The target is a YCII-related domain-containing protein from Phycisphaerales.

Target sequence: MASRQIILFQPSDPEDASAGMVELGSPGSIEQKLRAYNIAADGGKGALGTISLYGPGLVIEVPSASDQVNQLMASVDDEETAWPVLARICREQGWKLMDPESGRTFM

Starting antibody Fv, numbered sequentially along each chain: VH: EVQLEQSGAELMKPGASVKISCKATGYTSSSLKLEWIKQRPGHSLEWIGEINVNKGTAYYNEKVKGKVTFTADASSNTAYMQLSSLTSEDSAVYYCARDNEVFDYWGQGTTLTVSS VL: DIELTQSPATLSVTPGDSVSLSCRASQSVFFGFHWYQQKSHESPRLLIKYIDWLESGIPSRFSGSGSGTDFTLSINSVETEDFGVYFCQQSWDYPFTFGGGTKLDIK

The predicted pose of the binder on its target:
Amino acid sequence: MASRQIILFQPSDPEDASAGMVELGSPGSIEQKLRAYNIAADGGKGALGTISLYGPGLVIEVPSASDQVNQLMASVDDEETAWPVLARICREQGWKLMDPESGRTFM
Amino acid sequence: EVQLEQSGAELMKPGASVKISCKATGYTSSSLKLEWIKQRPGHSLEWIGEINVNKGTAYYNEKVKGKVTFTADASSNTAYMQLSSLTSEDSAVYYCARDNEVFDYWGQGTTLTVSS
Amino acid sequence: DIELTQSPATLSVTPGDSVSLSCRASQSVFFGFHWYQQKSHESPRLLIKYIDWLESGIPSRFSGSGSGTDFTLSINSVETEDFGVYFCQQSWDYPFTFGGGTKLDIK
Repeated sequence: MASRQIILFQPSDPEDASAGMVELGSPGSIEQKLRAYNIAADGGKGALGTISLYGPGLVIEVPSASDQVNQLMASVDDEETAWPVLARICREQGWKLMDPESGRTFM
Repeated sequence: EVQLEQSGAELMKPGASVKISCKATGYTSSSLKLEWIKQRPGHSLEWIGEINVNKGTAYYNEKVKGKVTFTADASSNTAYMQLSSLTSEDSAVYYCARDNEVFDYWGQGTTLTVSS
Repeated sequence: DIELTQSPATLSVTPGDSVSLSCRASQSVFFGFHWYQQKSHESPRLLIKYIDWLESGIPSRFSGSGSGTDFTLSINSVETEDFGVYFCQQSWDYPFTFGGGTKLDIK
């Protein structure tokens, strides 16, 4: 089954996800933050311009060309395993999830 | 406390048009998105569509295109749903609900009866 | 359109019984799955959002579970105030759709 794509971002207004977004941080700071959720690099080389972080049932691609990352792409391979982790991230970090096809936000 | 107040019950004849209102009070957010849901007696809920009250943009279930028109008055936090060319199939309770990523507040419903 | 199929259509129980209500989606709805309760002559009320997040003010005897296409609402020790109709709803894709409902009746 193909993986499902989800965008992680932080809105500037928690009550209105369409009001804009704030940066998530630098690639290194995001990598360190996500380690708390068992999401980390596996030691291999990623694609050019991104860092691949592997977690429970998901992979997060972090753009690495800029020190200011505004959003992340998660590829969800195992929904049952990944959902609790994504929900915890959103609750603790104040991030939201977005379906890139519809633009609809969650969490 | 957020509340959604809908206009009162309507008794209409086939072929007529009707406009149902939904006013939000106690609302403090900079954005208000309202959903419209139809429920015929003894049947499930059917999503009709949505309107962003502040932007005036609407999205409709394809099954109701040509039947339903949404409008809004941002200054009064009020959305309107107009149903045209009424038939007995339009007899239902119509709800509005606030979309804050889920339908967390619901209006009391507006009963529409279409009969000859 | 994503079709939601609820079963059973009617469930007759005695207060104190524990029950499970089923909802199956015709395709994956990821996180975008919610449960509502509608008592006689009332508007629907949100019970559970995002599969298993209990809405504020809803008794803890309600819980949600599932993933992908198969979801369950559980009521532990049904009380007389719980009788009514329960609807599942998906918000993953337009158009948003509801299940046909499960009526929880007194035996």

All structures and outcomes here are computed predictions, with no experiment behind them.

## Round 1: VH F103L

What does VH F103L do in CDR-H3? It ranks higher than the start and becomes the current lead. The starting antibody cannot be placed reliably on the target, while this one can. Yet VH Leu103 makes no consistent target contact, so the contacts don't explain the gain.

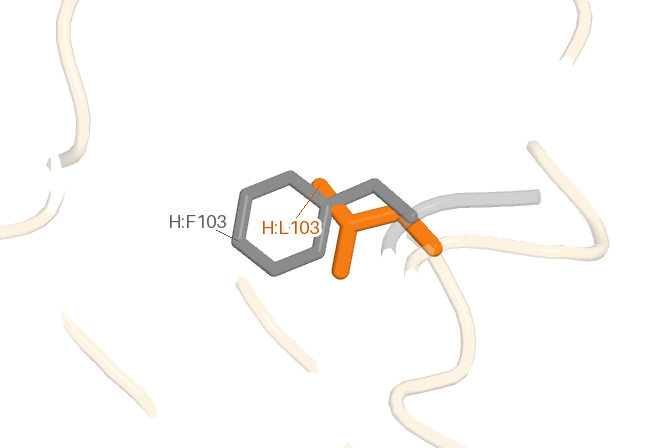
VH F103L, with no target residue near enough to draw; close-ups show old side chains in gray, new ones in orange and target residues in blue. Here and below, any dashes link polar atoms that lie close in one sampled model; the description keeps to bonds found in a majority of the models.

## Round 2: VL S28D, F31L and Y50N

How do VL S28D and F31L in CDR-L1 fare alongside Y50N in CDR-L2? Together they are expected to hurt, and are dropped. In the lead, VL Ser28 hydrogen-bonds to target Glu79, while VL Phe31 and Tyr50 cover a hydrophobic patch of target Trp83, Leu97, Phe106 and Met107. The mutant has no dependable pose, and no single mutation can be blamed.

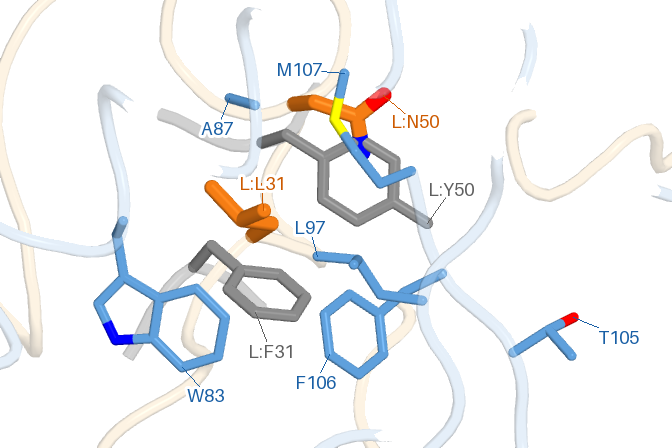
VL F31L and Y50N beside target Trp83, Leu97, Phe106 and Met107.

## Round 3: VL Y50F

What if VL Y50F removes just a hydroxyl? The design ranks lower. VL Tyr50 rests against target Trp83, Phe106 and Met107 and hydrogen-bonds to the Met107 backbone. A phenylalanine ring cannot make that bond, which may be why the pose becomes uncertain.

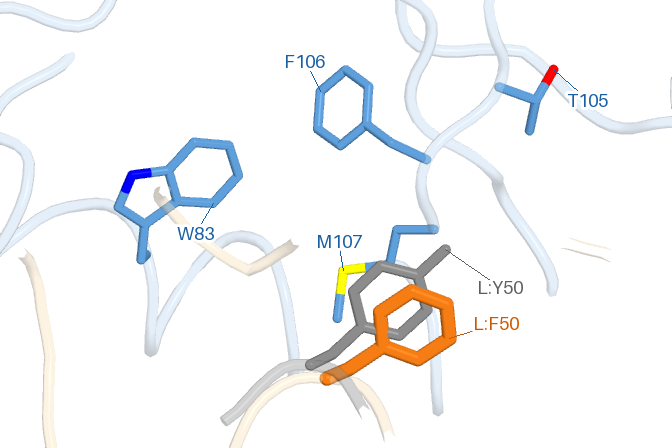
VL Y50F near target Trp83, Phe106 and Met107.

## Round 4: VL Y50S

And if VL Y50S removes the ring? This is predicted to be tolerated, ranking about level, and the lead stays unchanged. Serine only grazes target Trp83 and Met107. Neighbors may compensate: VL Phe31 now reaches target Leu86 and Met107, and VL Asp52 meets target Trp83.

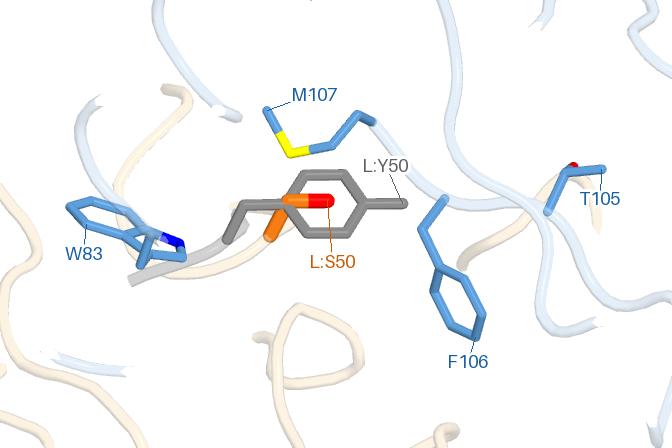
VL Y50S with target Trp83, Phe106 and Met107.

## Round 5: VL F30Y

What comes of adding a hydroxyl in CDR-L1 with VL F30Y? It is predicted to be very damaging. VL Phe30 nestles among target Arg4, Ile6, Val76 and Glu79, whereas the tyrosine version finds no convincing placement. This partly hydrophobic site may lack room or a partner for the hydroxyl.

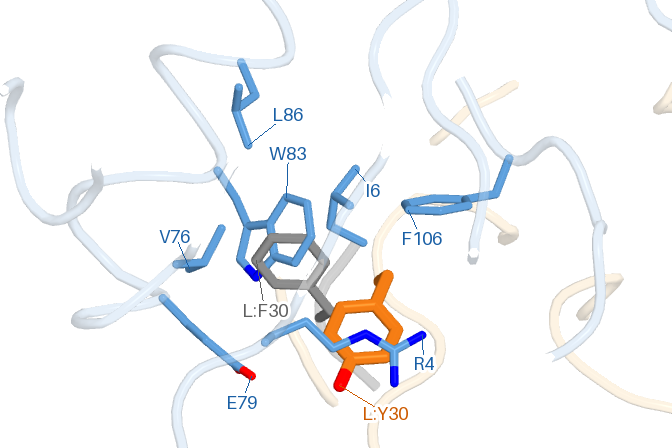
VL F30Y among target Arg4, Ile6, Val76 and Glu79.

## Round 6: VL S91N

How does VL S91N in CDR-L3 compare? It outperforms the current lead in silico and is carried forward with VH F103L. Both residues bond to target Arg104 through their own backbone, so the benefit may come from an accompanying shift in pose. VH Asn100 gains a hydrogen bond to the target Glu15 backbone, VL Phe30 trades target Arg4 and Val76 for Glu80 and Trp83, and VL Tyr50 leaves target Trp83.

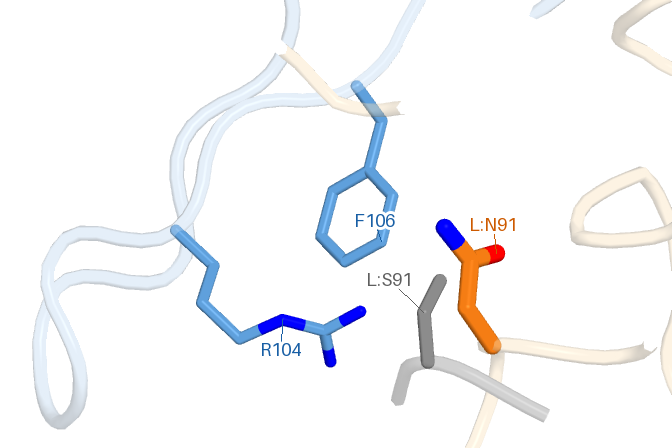
VL S91N beside target Arg104 and Phe106.

## Round 7: VL Y50L

What about an aliphatic side chain, with VL Y50L? It ranks far lower. In the new lead, VL Tyr50 lies against target Phe106 and Met107, hydrogen-bonds to the latter's backbone, and uses its own backbone to bond to target Arg91. Leucine yields no reliable pose, suggesting that hydrophobicity alone is insufficient.

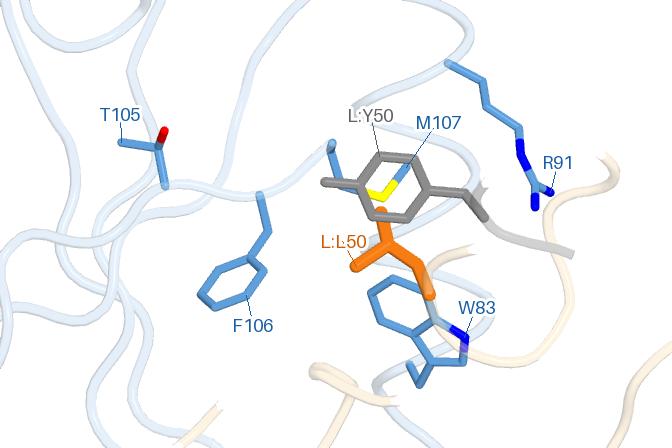
VL Y50L near target Arg91, Phe106 and Met107.

## Round 8: VH E101R

What happens when VH E101R reverses a charge in CDR-H3? It is expected to hurt badly. VH Glu101 forms a salt bridge with target Lys96, hydrogen-bonds to Thr105 and the Met107 backbone, and contacts Phe106. Arginine, plausibly repelled by that lysine, ends up in a different pose, against target Phe9 and Met21 and bonded to the Ala17 backbone.

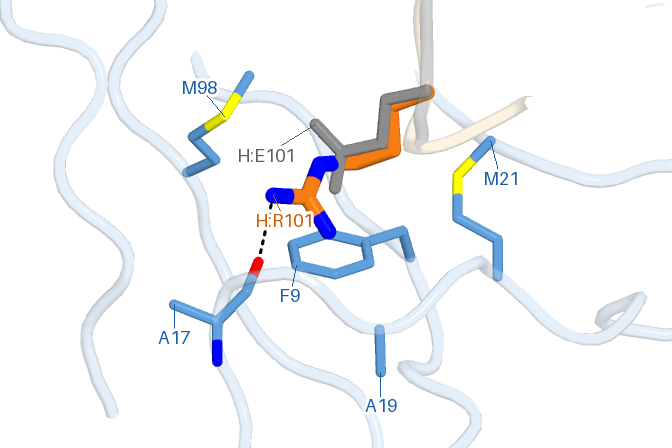
VH E101R near target Phe9, Ala17 and Met21, with the old binder overlaid on the new pose.

## Round 9: VH E101N

How does the neutral VH E101N do? It also ranks far lower. Asparagine retains the contacts with target Thr105 and Phe106, but the Lys96 salt bridge and Met107 bond disappear as the pose shifts. Both substitutions point to a need for negative charge here.

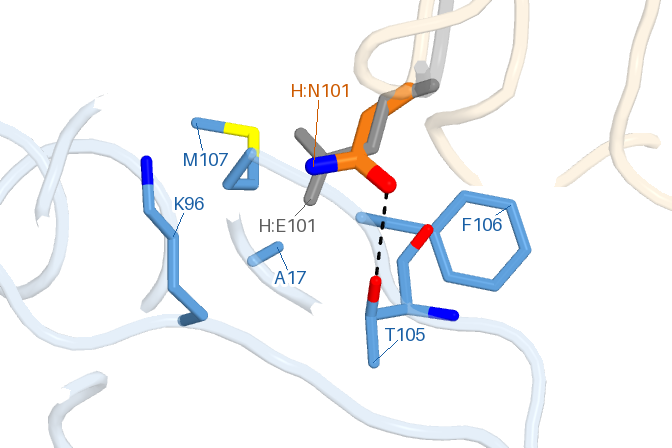
VH E101N with target Lys96, Thr105, Phe106 and Met107.

## Round 10: VH S31K

What does VH S31K bring to CDR-H1? It is predicted to be harmful. Serine only brushes target Ser18, while lysine leans on Asp16 without forming a salt bridge. The pose shifts and VH Asn100 loses its bond to target Glu15, which may outweigh the new contacts.

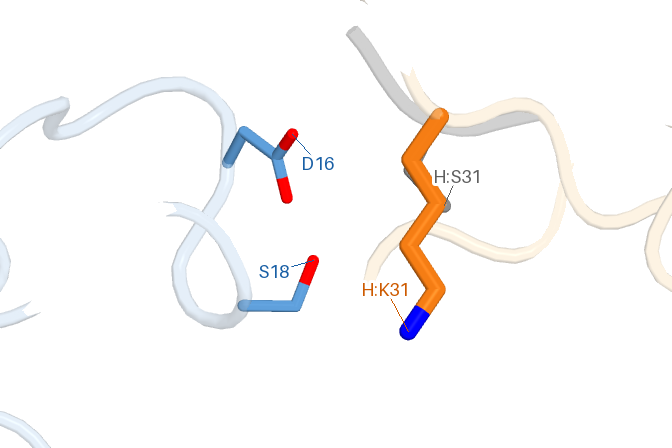
VH S31K beside target Asp16 and Ser18, with the old binder overlaid on the new pose.

## Round 11: VH S31T, VL F31V and D52Q

What if VH S31T joins VL F31V and D52Q? The trio underperforms severely in silico. VH Thr31 reaches target Asp16, but VL Val31 keeps only target Phe106 and Met107, giving up Trp83, Ala87 and Leu97. In CDR-L2, VL Gln52 touches target Trp83, whereas aspartate had a salt bridge with Arg91. Either loss could matter, but their effects cannot be separated.

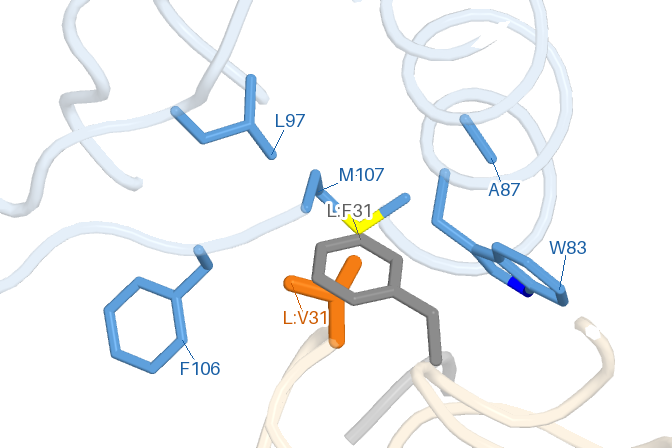
VL F31V among target Trp83, Ala87, Leu97, Phe106 and Met107.

## Round 12: VL Y50R

How does a positive charge fare with VL Y50R? It is predicted to be highly damaging. Tyrosine's fit against target Phe106 and Met107 gives way to an uncertain pose. Repulsion from nearby target Arg91 might contribute.

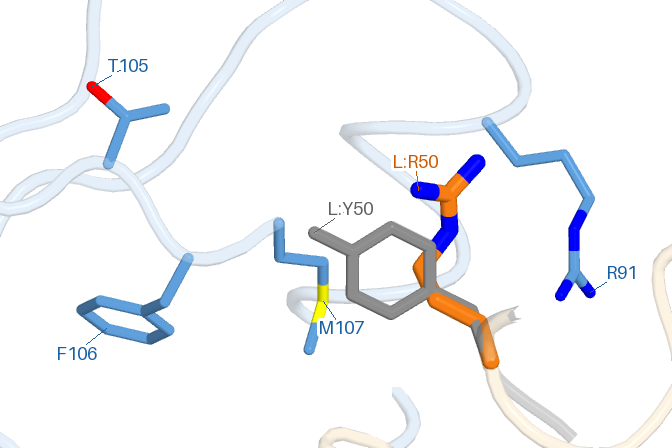
VL Y50R near target Arg91, Phe106 and Met107.

## Round 13: VL F30I

What follows when VL F30I swaps a ring for a branched chain? The design ranks lower. Isoleucine still meets target Glu79 and Trp83 but misses Glu80. Taken with the tyrosine result, this suggests a site suited to phenylalanine's particular shape.

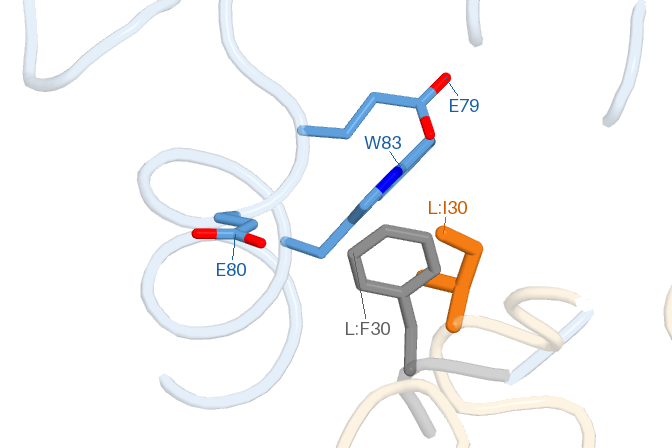
VL F30I beside target Glu79, Glu80 and Trp83.

## Round 14: VL F96W

What does a larger CDR-L3 ring, VL F96W, change? It is expected to hurt. VL Phe96 sits against target Arg104, which tryptophan merely skims. VH Asn100 and Glu101 also lose their bonds to the target backbone, so the added bulk may disturb CDR-H3.

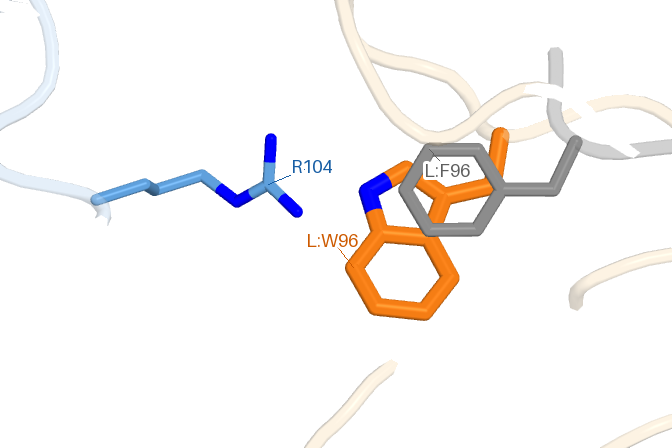
VL F96W next to target Arg104.

## Round 15: VL Y50F again

How does VL Y50F behave with VL Asn91 in place? It ranks far below the current lead. The ring still contacts target Phe106 and Met107, but the pose shifts and the hydrogen bonds to target Met107 and Arg91 vanish. The ring apparently needs its hydroxyl here.

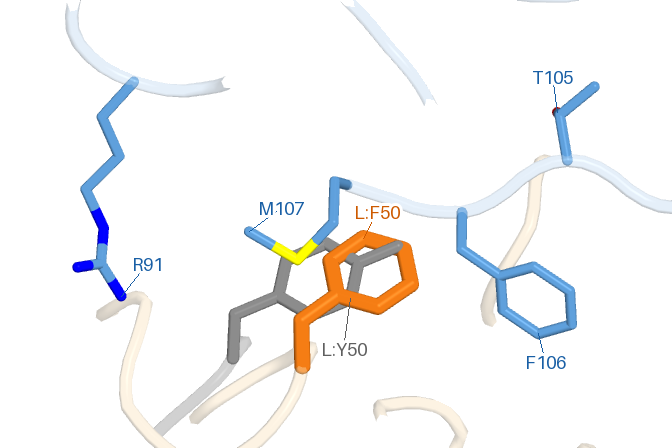
VL Y50F with target Arg91, Phe106 and Met107.

## Round 16: VH S31L and N100R, VL Y94L

What do VH S31L and N100R do together with VL Y94L? The combination is predicted to be advantageous and becomes the current lead. VH Leu31 rests on target Asp16, where serine only grazed Ser18. VH Arg100 replaces a hydrogen bond to the target Glu15 backbone with a salt bridge to its side chain. In CDR-L3, VL Leu94 preserves tyrosine's contact with target Arg104.

The pose also shifts, returning VL Phe30 to target Arg4 and Val76. The salt bridge is a plausible contributor, but none of these mutations is tested alone.

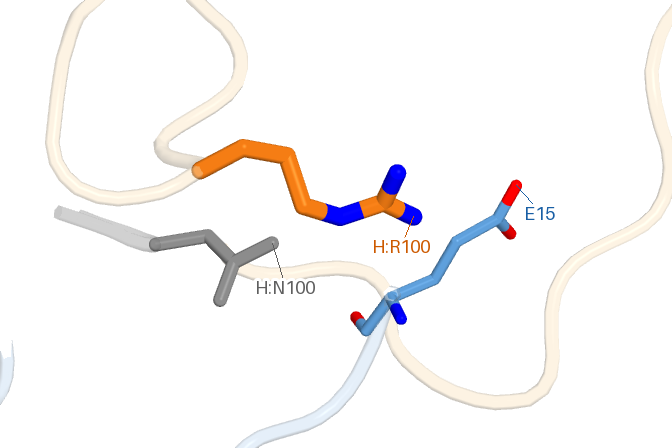
VH N100R beside target Glu15.

## What this target wants

The best design carries VH S31L, N100R and F103L with VL S91N and Y94L. It ranks far higher than the start and has a confidently predicted interface.

Its sequence: VH: EVQLEQSGAELMKPGASVKISCKATGYTSSLLKLEWIKQRPGHSLEWIGEINVNKGTAYYNEKVKGKVTFTADASSNTAYMQLSSLTSEDSAVYYCARDREVLDYWGQGTTLTVSS VL: DIELTQSPATLSVTPGDSVSLSCRASQSVFFGFHWYQQKSHESPRLLIKYIDWLESGIPSRFSGSGSGTDFTLSINSVETEDFGVYFCQQNWDLPFTFGGGTKLDIK

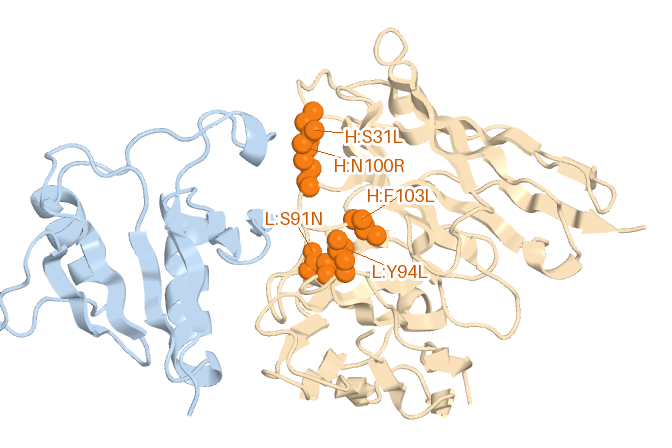
The final complex, with the target in pale blue, the binder in pale orange and mutated side chains as orange spheres.

The predictions favor an aromatic core. VL Phe31, Tyr50 and Trp92 surround target Phe106, VL Phe30 lies by target Arg4 and Val76, and VL Trp53 covers target Arg91 and Met107. Phenylalanine outranks tyrosine and isoleucine at VL 30. At VL 50, tyrosine outranks phenylalanine, leucine and arginine; only serine is tolerated, on an early lead.

Around that core, they favor complementary charges: VH Glu101 opposite target Lys96 and, less certainly, VH Arg100 opposite target Glu15. Asparagine at VL 91 and leucine at VH 103 are expected to help, probably indirectly.

The predictions argue against removing the negative charge at VH 101, putting lysine at VH 31 or enlarging VL Phe96. They also caution against trusting conservative swaps, since one hydroxyl added at VL 30 or removed at VL 50 is enough to lower the ranking.